Student: What is the starting design, and how does it sit?

Tutor: It is a nanobody against an AIG2-like family protein from Crateriforma conspicua.

Target: MSIPESPNAVFVYGTLKKGQCRESCWPLQPESIQDASIRANLFDREDYPALGQGENTVVGQLWTFQDDDIDKVIHALDKVEGAEQPGSPDLYHRVIVEAYDDQGGSLGYAYTYMYANDPTEDGFQPMTPDASGKIEWVR

Nanobody: QVQLVESGGALVQPGGSLRLSCAASGFTSKPLLLRWYRQAPGKEREWVAGMITFSGRTSYEDSVKGRFTISRDDARNTVYLQMNSLKPEDTAVYYCNVLGLGNYWGQGTQVTVSS

The predicted pose of the binder on its target:
């Protein structure tokens, strides 16, 4: 299955999650929010998480929007994440990932924000999986 | 409440130097990224320099490399931009920007380079 050119969903794993401190940063209401996971690594710096490439199961939320809404959403989130700003180096890169449900079934593709540098050089510490092999950032 | 206040903008001759300051207050968490932007009349705001707060790693827009230096004083919660060898094309309003849990901007300080 080819990766879509413009997913209509965003996977969030940190402060933007429902119930977390930056939930109010979303510019529009989603059509749905569901628990989801991706294959990646997760790093923590107490007040911020950072996503890196890897093979762990990182738990977060999939926020799905109408096709007409997604461009406005990623435009707002890009500013929050320091991504895709003209002339400026990214702090986080907006990338596309496949998301999965709790039974391993695909939920399709979503945007997410992956830290642009080596997180350990910027004071993030790797998180370790729990007993079920999952990593989740919760504050 | 978070506040960023820039100062140090002035009229200088080409080849001169200025140091801009950005005093930060009201933050409850450490920012990730400190930046300077500028906006010349009739142009879009452009990025000038940045610093990752933890590592101190800096980056610069090509036209200012070797002439401008971003730095900070953590004890005073202040970000600086040292500008040397100023040119007329450096004329702009300079803005401090701090990215962390929020994305915060100052009101800007005017730099004018003219003979």
């Amino acid at each position: 299955m080819s990766i879509p050119e413009s997913p209509n969903a965003v996977f969030v794993y940190g402060t933007l999650k429902k119930g977390q401190c930056r939930e109010s940063c979303w510019p529009l209401q989603p059509e749905s929010i569901q628990d989801a996971s991706i294959r990646a690594n997760l790093f923590d710096r107490e007040d911020y998480p950072a996503l890196g490439q890897g093979e762990n199961t990182v738990v977060g939320q999939l926020w799905t929007f109408q096709d007409d809404d997604i461009d406005k959403v990623i435009h707002a989130l890009d500013k929050v994440e320091g991504a895709e700003q003209p002339g400026s180096p990214d702090l986080y890169h907006r990338v596309i990932v496949e998301a999965y449900d709790d039974q391993g079934g695909s939920l399709g593709y979503a945007y997410t924000y992956m830290y642009a540098n080596d997180p350990t050089e910027d004071g993030f510490q790797p998180m370790t999986p729990d007993a079920s092999g999952k990593i989740e950032w919760v504050r | 409440q978070v506040q960023l206040v820039e100062s140090g903008g002035a009229l200088v001759q080409p080849g001169g130097s200025l140091r801009l300051s950005c005093a930060a207050s009201g933050f409850t968490s450490k920012p990730l990224l400190l930046r300077w932007y500028r906006q010349a009349p009739g142009k879009e705001r452009e990025w000038v320099a940045g610093m990752i707060t933890f590592s101190g790693r800096t980056s610069y827009e090509d036209s200012v490399k070797g002439r401008f230096t971003i730095s900070r004083d953590d004890a005073r919660n202040t970000v600086y931009l040292q500008m040397n060898s100023l040119k007329p094309e450096d004329t702009a309003v300079y803005y401090c920007n701090v990215l962390g849990l929020g994305n915060y901007w100052g009101q800007g300080t005017q730099v004018t380079v003219s003979s």

All structures and binding changes here are computed, not measured. Numbering is sequential along each chain. The binder's CDR1 lies against the target's Tyr48 and Leu91, CDR2 against Asp122, and CDR3 against Arg22, while framework Trp47 rests on the target's Gly87–Pro89 loop.

Student: The binder's Lys30 makes backbone hydrogen bonds to the target's Arg45 and Tyr48. How would you characterise K30P?

Tutor: Predicted binding improves greatly, making this the parent sequence. Pro30 only grazes Asp47 and Tyr48, but the binder's Ile52 gains Leu91 and its Phe54 gains Tyr115 and Phe124, while some other contacts lapse. Proline may stiffen CDR1 and resettle the neighbouring loop.

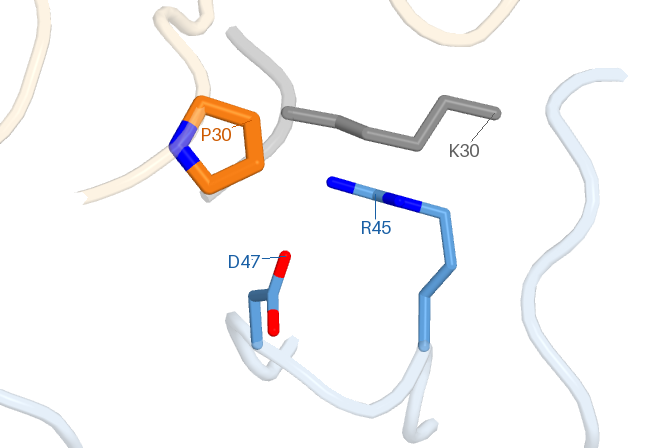
K30P near Arg45 and Asp47, with the old side chain gray, the new orange and target residues blue. Only one of the repeated predictions is pictured each time, with dashes for its possible hydrogen bonds; only those that persist from model to model count as bonds in the text.

Student: In the binder, Ser55 touches Asp122, Leu99 touches Val80, and Leu101 meets Cys21 and hydrogen-bonds through its backbone to Arg22. Up, down or flat for S55G+L99K+L101P?

Tutor: Far down, with no reliable pose predicted. Losing two hydrophobic CDR3 side chains may be responsible.

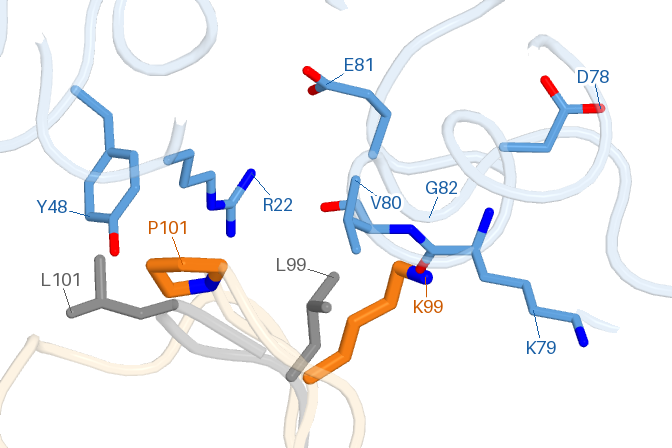
L99K and L101P overlaid on the parent's pose, near Arg22, Tyr48 and Val80.

Student: Ser29 grazes the target's Tyr48, and Leu99 contacts Val80. Should I worry about S29N+L99M?

Tutor: Yes, predicted binding worsens sharply, and the placement is uncertain. The contacts don't explain why such mild mutations cost so much.

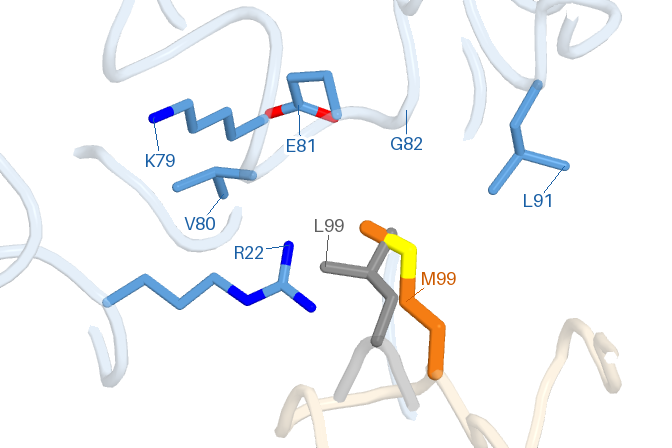
L99M near Val80 and Glu81.

Student: Arg35 brushes the target's Gln85 and Ser88, while Arg57 touches Asn117 and forms a salt bridge with Asp122. Which way does R35M+R57S+L99T move binding?

Tutor: Steeply downward in the prediction, with no dependable pose. Removing the salt bridge and shortening Leu99 could both contribute.

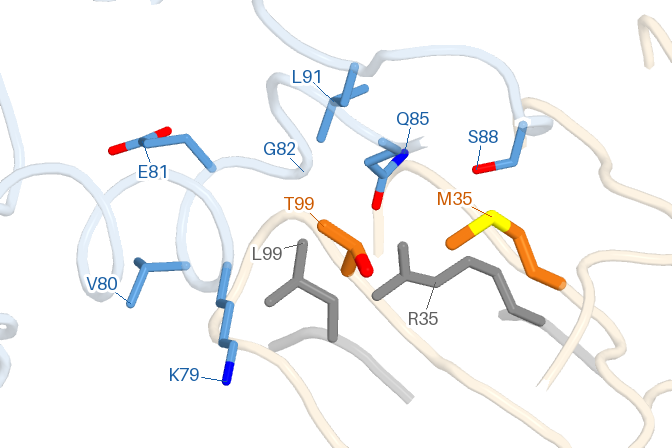
L99T and R35M near Val80, Gln85 and Ser88.

Student: Leu32 lies against the target's Tyr48 and Leu91, and Ile52 against Leu91. I claim L32R+I52N beats the parent sequence. Agree?

Tutor: Agree, it is predicted to bind better, and both mutations carry forward. Arg32 keeps that packing, adding a salt bridge to Glu81 and a hydrogen bond to Val80's backbone, despite the target's like-charged Arg22 nearby. Asn52 hydrogen-bonds to Tyr115. These polar pairings probably help, though this trial cannot divide the credit.

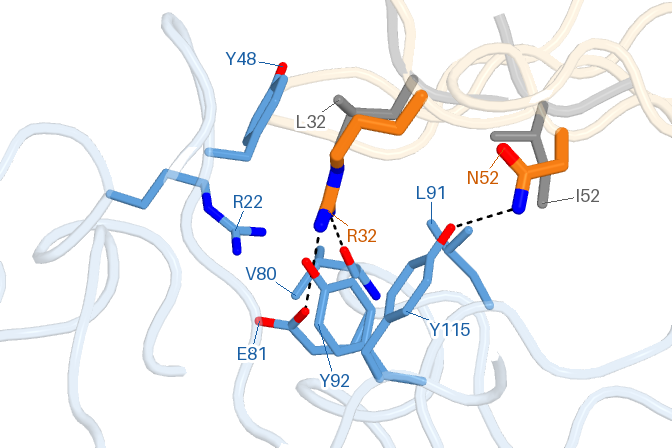
L32R and I52N near Tyr48, Glu81 and Tyr115.

Student: Besides Asn52's bond, Ser55 touches Asp122, and Phe54 nestles among the target's Arg45, Tyr48, Leu91, Tyr115 and Phe124. Would N52Y+F54Y+S55D be a step backward?

Tutor: Yes, a large one, as modelled. Tyr52 reaches Leu91 and Asp90's backbone, but Tyr54 keeps only Arg45 from that pocket, shifting toward Asp122 and Gly123. Asp55 sits near the equally negative Asp122. Lost packing and repulsion are plausible causes.

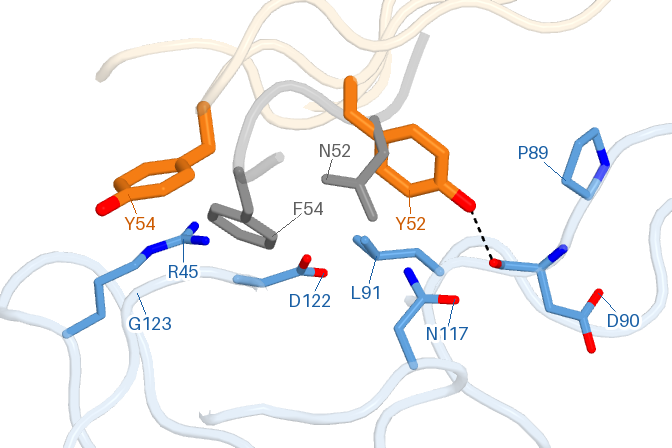
F54Y and N52Y near Arg45, Asp90, Leu91 and Asp122.

Student: Leu99 rests on the target's Val80, and Leu101 on Arg22 and Tyr48. What is the effect of L99Q+L101E?

Tutor: Predicted binding suffers badly, and no convincing pose emerges. Polar side chains may suit these contacts poorly, even with a positive arginine nearby.

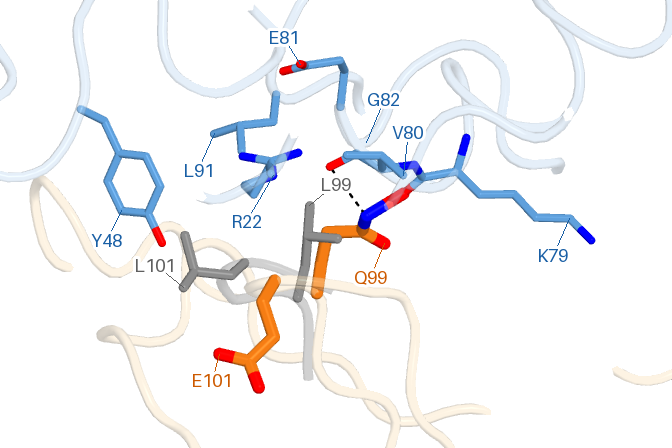
L99Q and L101E near Arg22, Tyr48 and Val80.

Student: Arg32 pairs with the target's Glu81, Leu33 touches Leu91, and Arg57 pairs with Asp122. R32L+L33F+R57I: up, down or flat?

Tutor: Well down, with no trustworthy pose predicted. Two salt bridges are removed, and the bulkier phenylalanine might not fit.

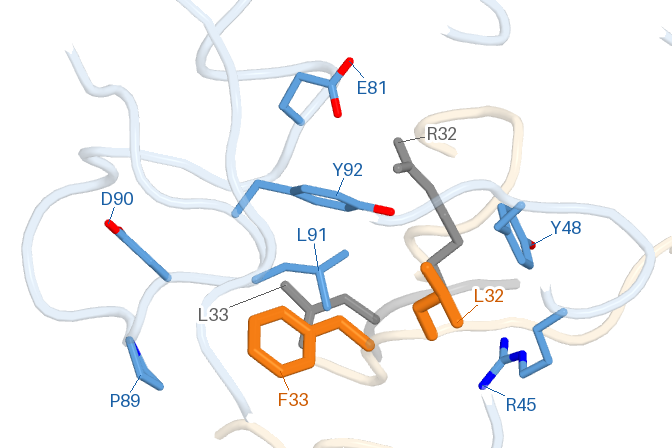
R32L and L33F near Tyr48, Glu81 and Leu91.

Student: Arg32 also bonds to the target's Val80 and leans on Tyr48 and Leu91. Could R32P alone wreck binding?

Tutor: It is predicted to worsen it, though less drastically. Pro32 retains the packing but neither polar bond, and the binder's Pro30 loses its hold on Asp47 and Tyr48. This suggests packing alone cannot replace arginine's reach and charge.

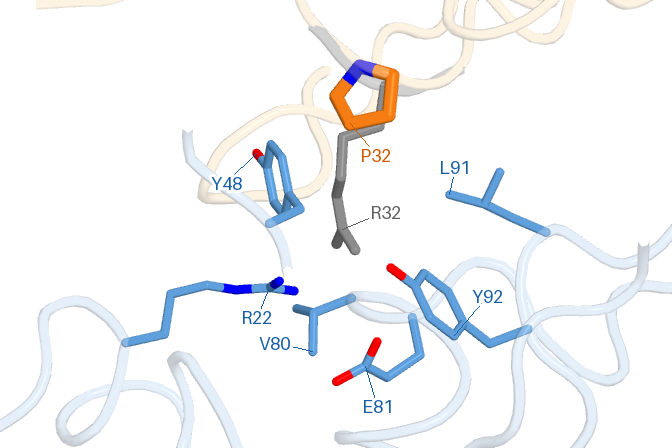
R32P near Tyr48, Val80, Glu81 and Leu91.

Student: Ser29 skims the target's Tyr48, Ser55 meets Asp122, and Leu101 covers Arg22 and Tyr48. Where does S29A+S55K+L101E take binding?

Tutor: Sharply downward, the model says, without settling on a pose. Glu101 is again a suspect, though it never appears alone.

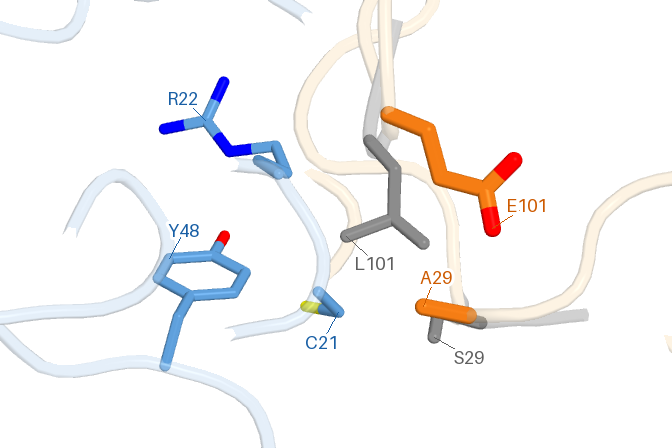
L101E and S29A near Cys21, Arg22 and Tyr48.

Student: Arg32 holds the target's Glu81, Phe54 fills its pocket, and Asn103 grazes Lys79 and Val80. Suppose I claim R32K+F54E+N103W is better?

Tutor: I disagree; predicted binding is far worse and the pose unresolved. Lysine preserves the charge at 32, but glutamate probably suits the largely hydrophobic pocket poorly.

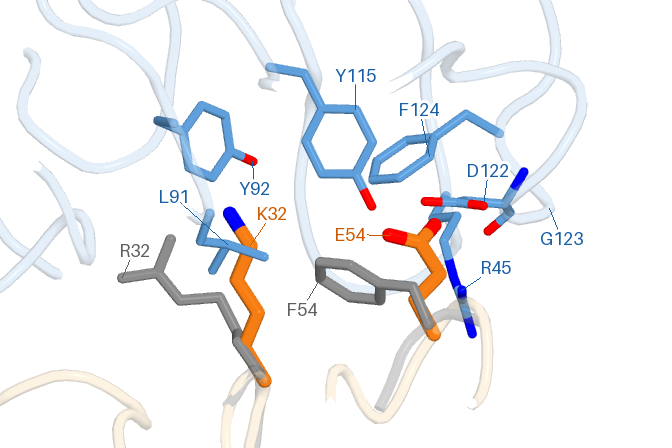
R32K and F54E overlaid on the parent's pose, near Leu91, Tyr115 and Phe124.

Student: Arg35 now hydrogen-bonds to the target's Ser88, with Ser55 on Asp122 and Leu99 on Val80. Is R35P+S55A+L99A a setback?

Tutor: Yes, a severe one, with no credible pose predicted. Proline could disturb the binder's strand, and alanine offers Val80 little surface.

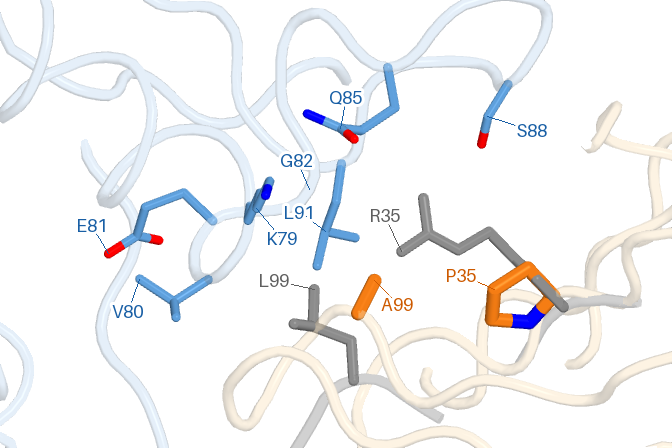
L99A and R35P overlaid on the parent's pose, near Val80 and Ser88.

Student: Leu33 meets the target's Leu91, Asn52 bonds to Tyr115, and Leu99 meets Val80. How would you describe L33F+N52Q+L99G?

Tutor: Computed binding suffers heavily, and the placement is unclear. Glycine removes a hydrophobic contact, while glutamine may be too long for asparagine's bond.

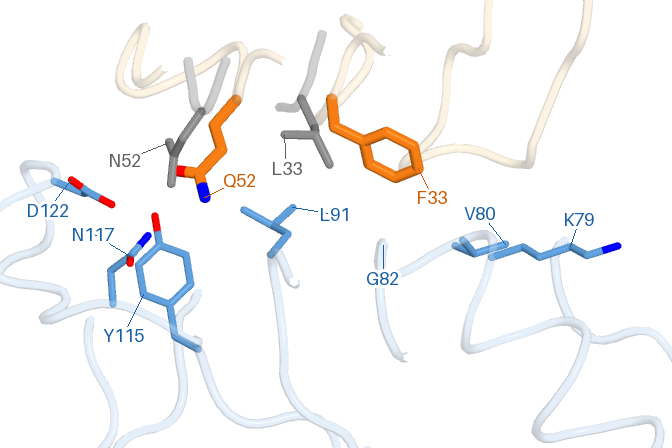
N52Q and L33F near Leu91 and Tyr115.

Student: Phe54 occupies the pocket by the target's Tyr115 and Phe124, and Ser55 adjoins Asp122. Up, down or flat with F54H+S55T?

Tutor: Far down, by prediction. Thr55 still touches Asp122, but His54 keeps only Arg45, and the binder's Pro30 loses its contacts. As with tyrosine, a more polar ring seems to fit this pocket badly.

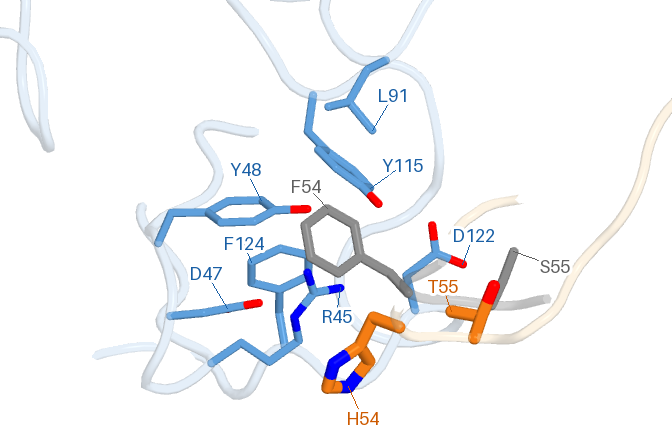
F54H and S55T near Arg45, Tyr115, Asp122 and Phe124.

Student: Gly100 skims the target's Tyr48, Gly102 skims Val80, and Asn103 grazes Lys79 and Val80. Should G100S+G102L+N103E worry me?

Tutor: No, it is predicted to enhance binding, and all three mutations stay. Leu102 packs against Cys25 and Leu101 gains Thr15, although the binder's Arg35 and Phe54 each lose a hydrogen bond. Ser100 and Glu103 make only glancing contact. Extra hydrophobic packing is a likely reason, but no mutation is isolated.

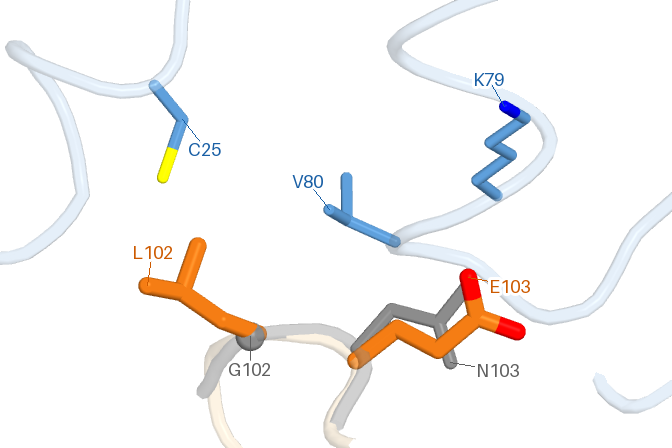
G102L and N103E near Cys25, Lys79 and Val80.

Student: Which design is best overall?

Tutor: That one, K30P+L32R+I52N+G100S+G102L+N103E. It has a confidently modelled interface and is predicted to bind far better than the start.

Final sequence: QVQLVESGGALVQPGGSLRLSCAASGFTSPPRLLRWYRQAPGKEREWVAGMNTFSGRTSYEDSVKGRFTISRDDARNTVYLQMNSLKPEDTAVYYCNVLSLLEYWGQGTQVTVSS

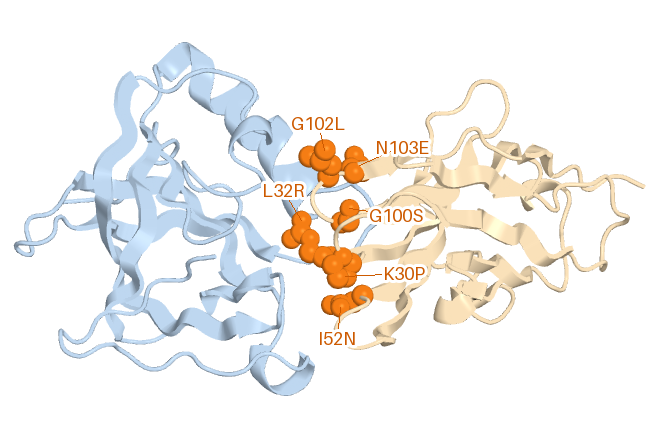
The final complex, with the target pale blue, the binder pale orange and mutated side chains as orange spheres.

Student: So what does this target want from a binder?

Tutor: The predictions favour proline at binder position 30, arginine at 32 to reach the target's Glu81, a compact hydrogen-bonding residue at 52 for Tyr115, and phenylalanine at 54 for the pocket. They favour leucines at 99, 101 and 102, against the target's Val80, Arg22 and Cys25 respectively, with the binder's Leu33 on Leu91 and Trp47 on the Gly87–Pro89 loop.

They disfavour proline at 32, polar replacements at 54 or 101, and negative charge beside the target's Asp122. Every variant replacing Leu99 also fares much worse. Of these warnings, only the one about proline rests on a single mutation; the rest are inferred from combinations.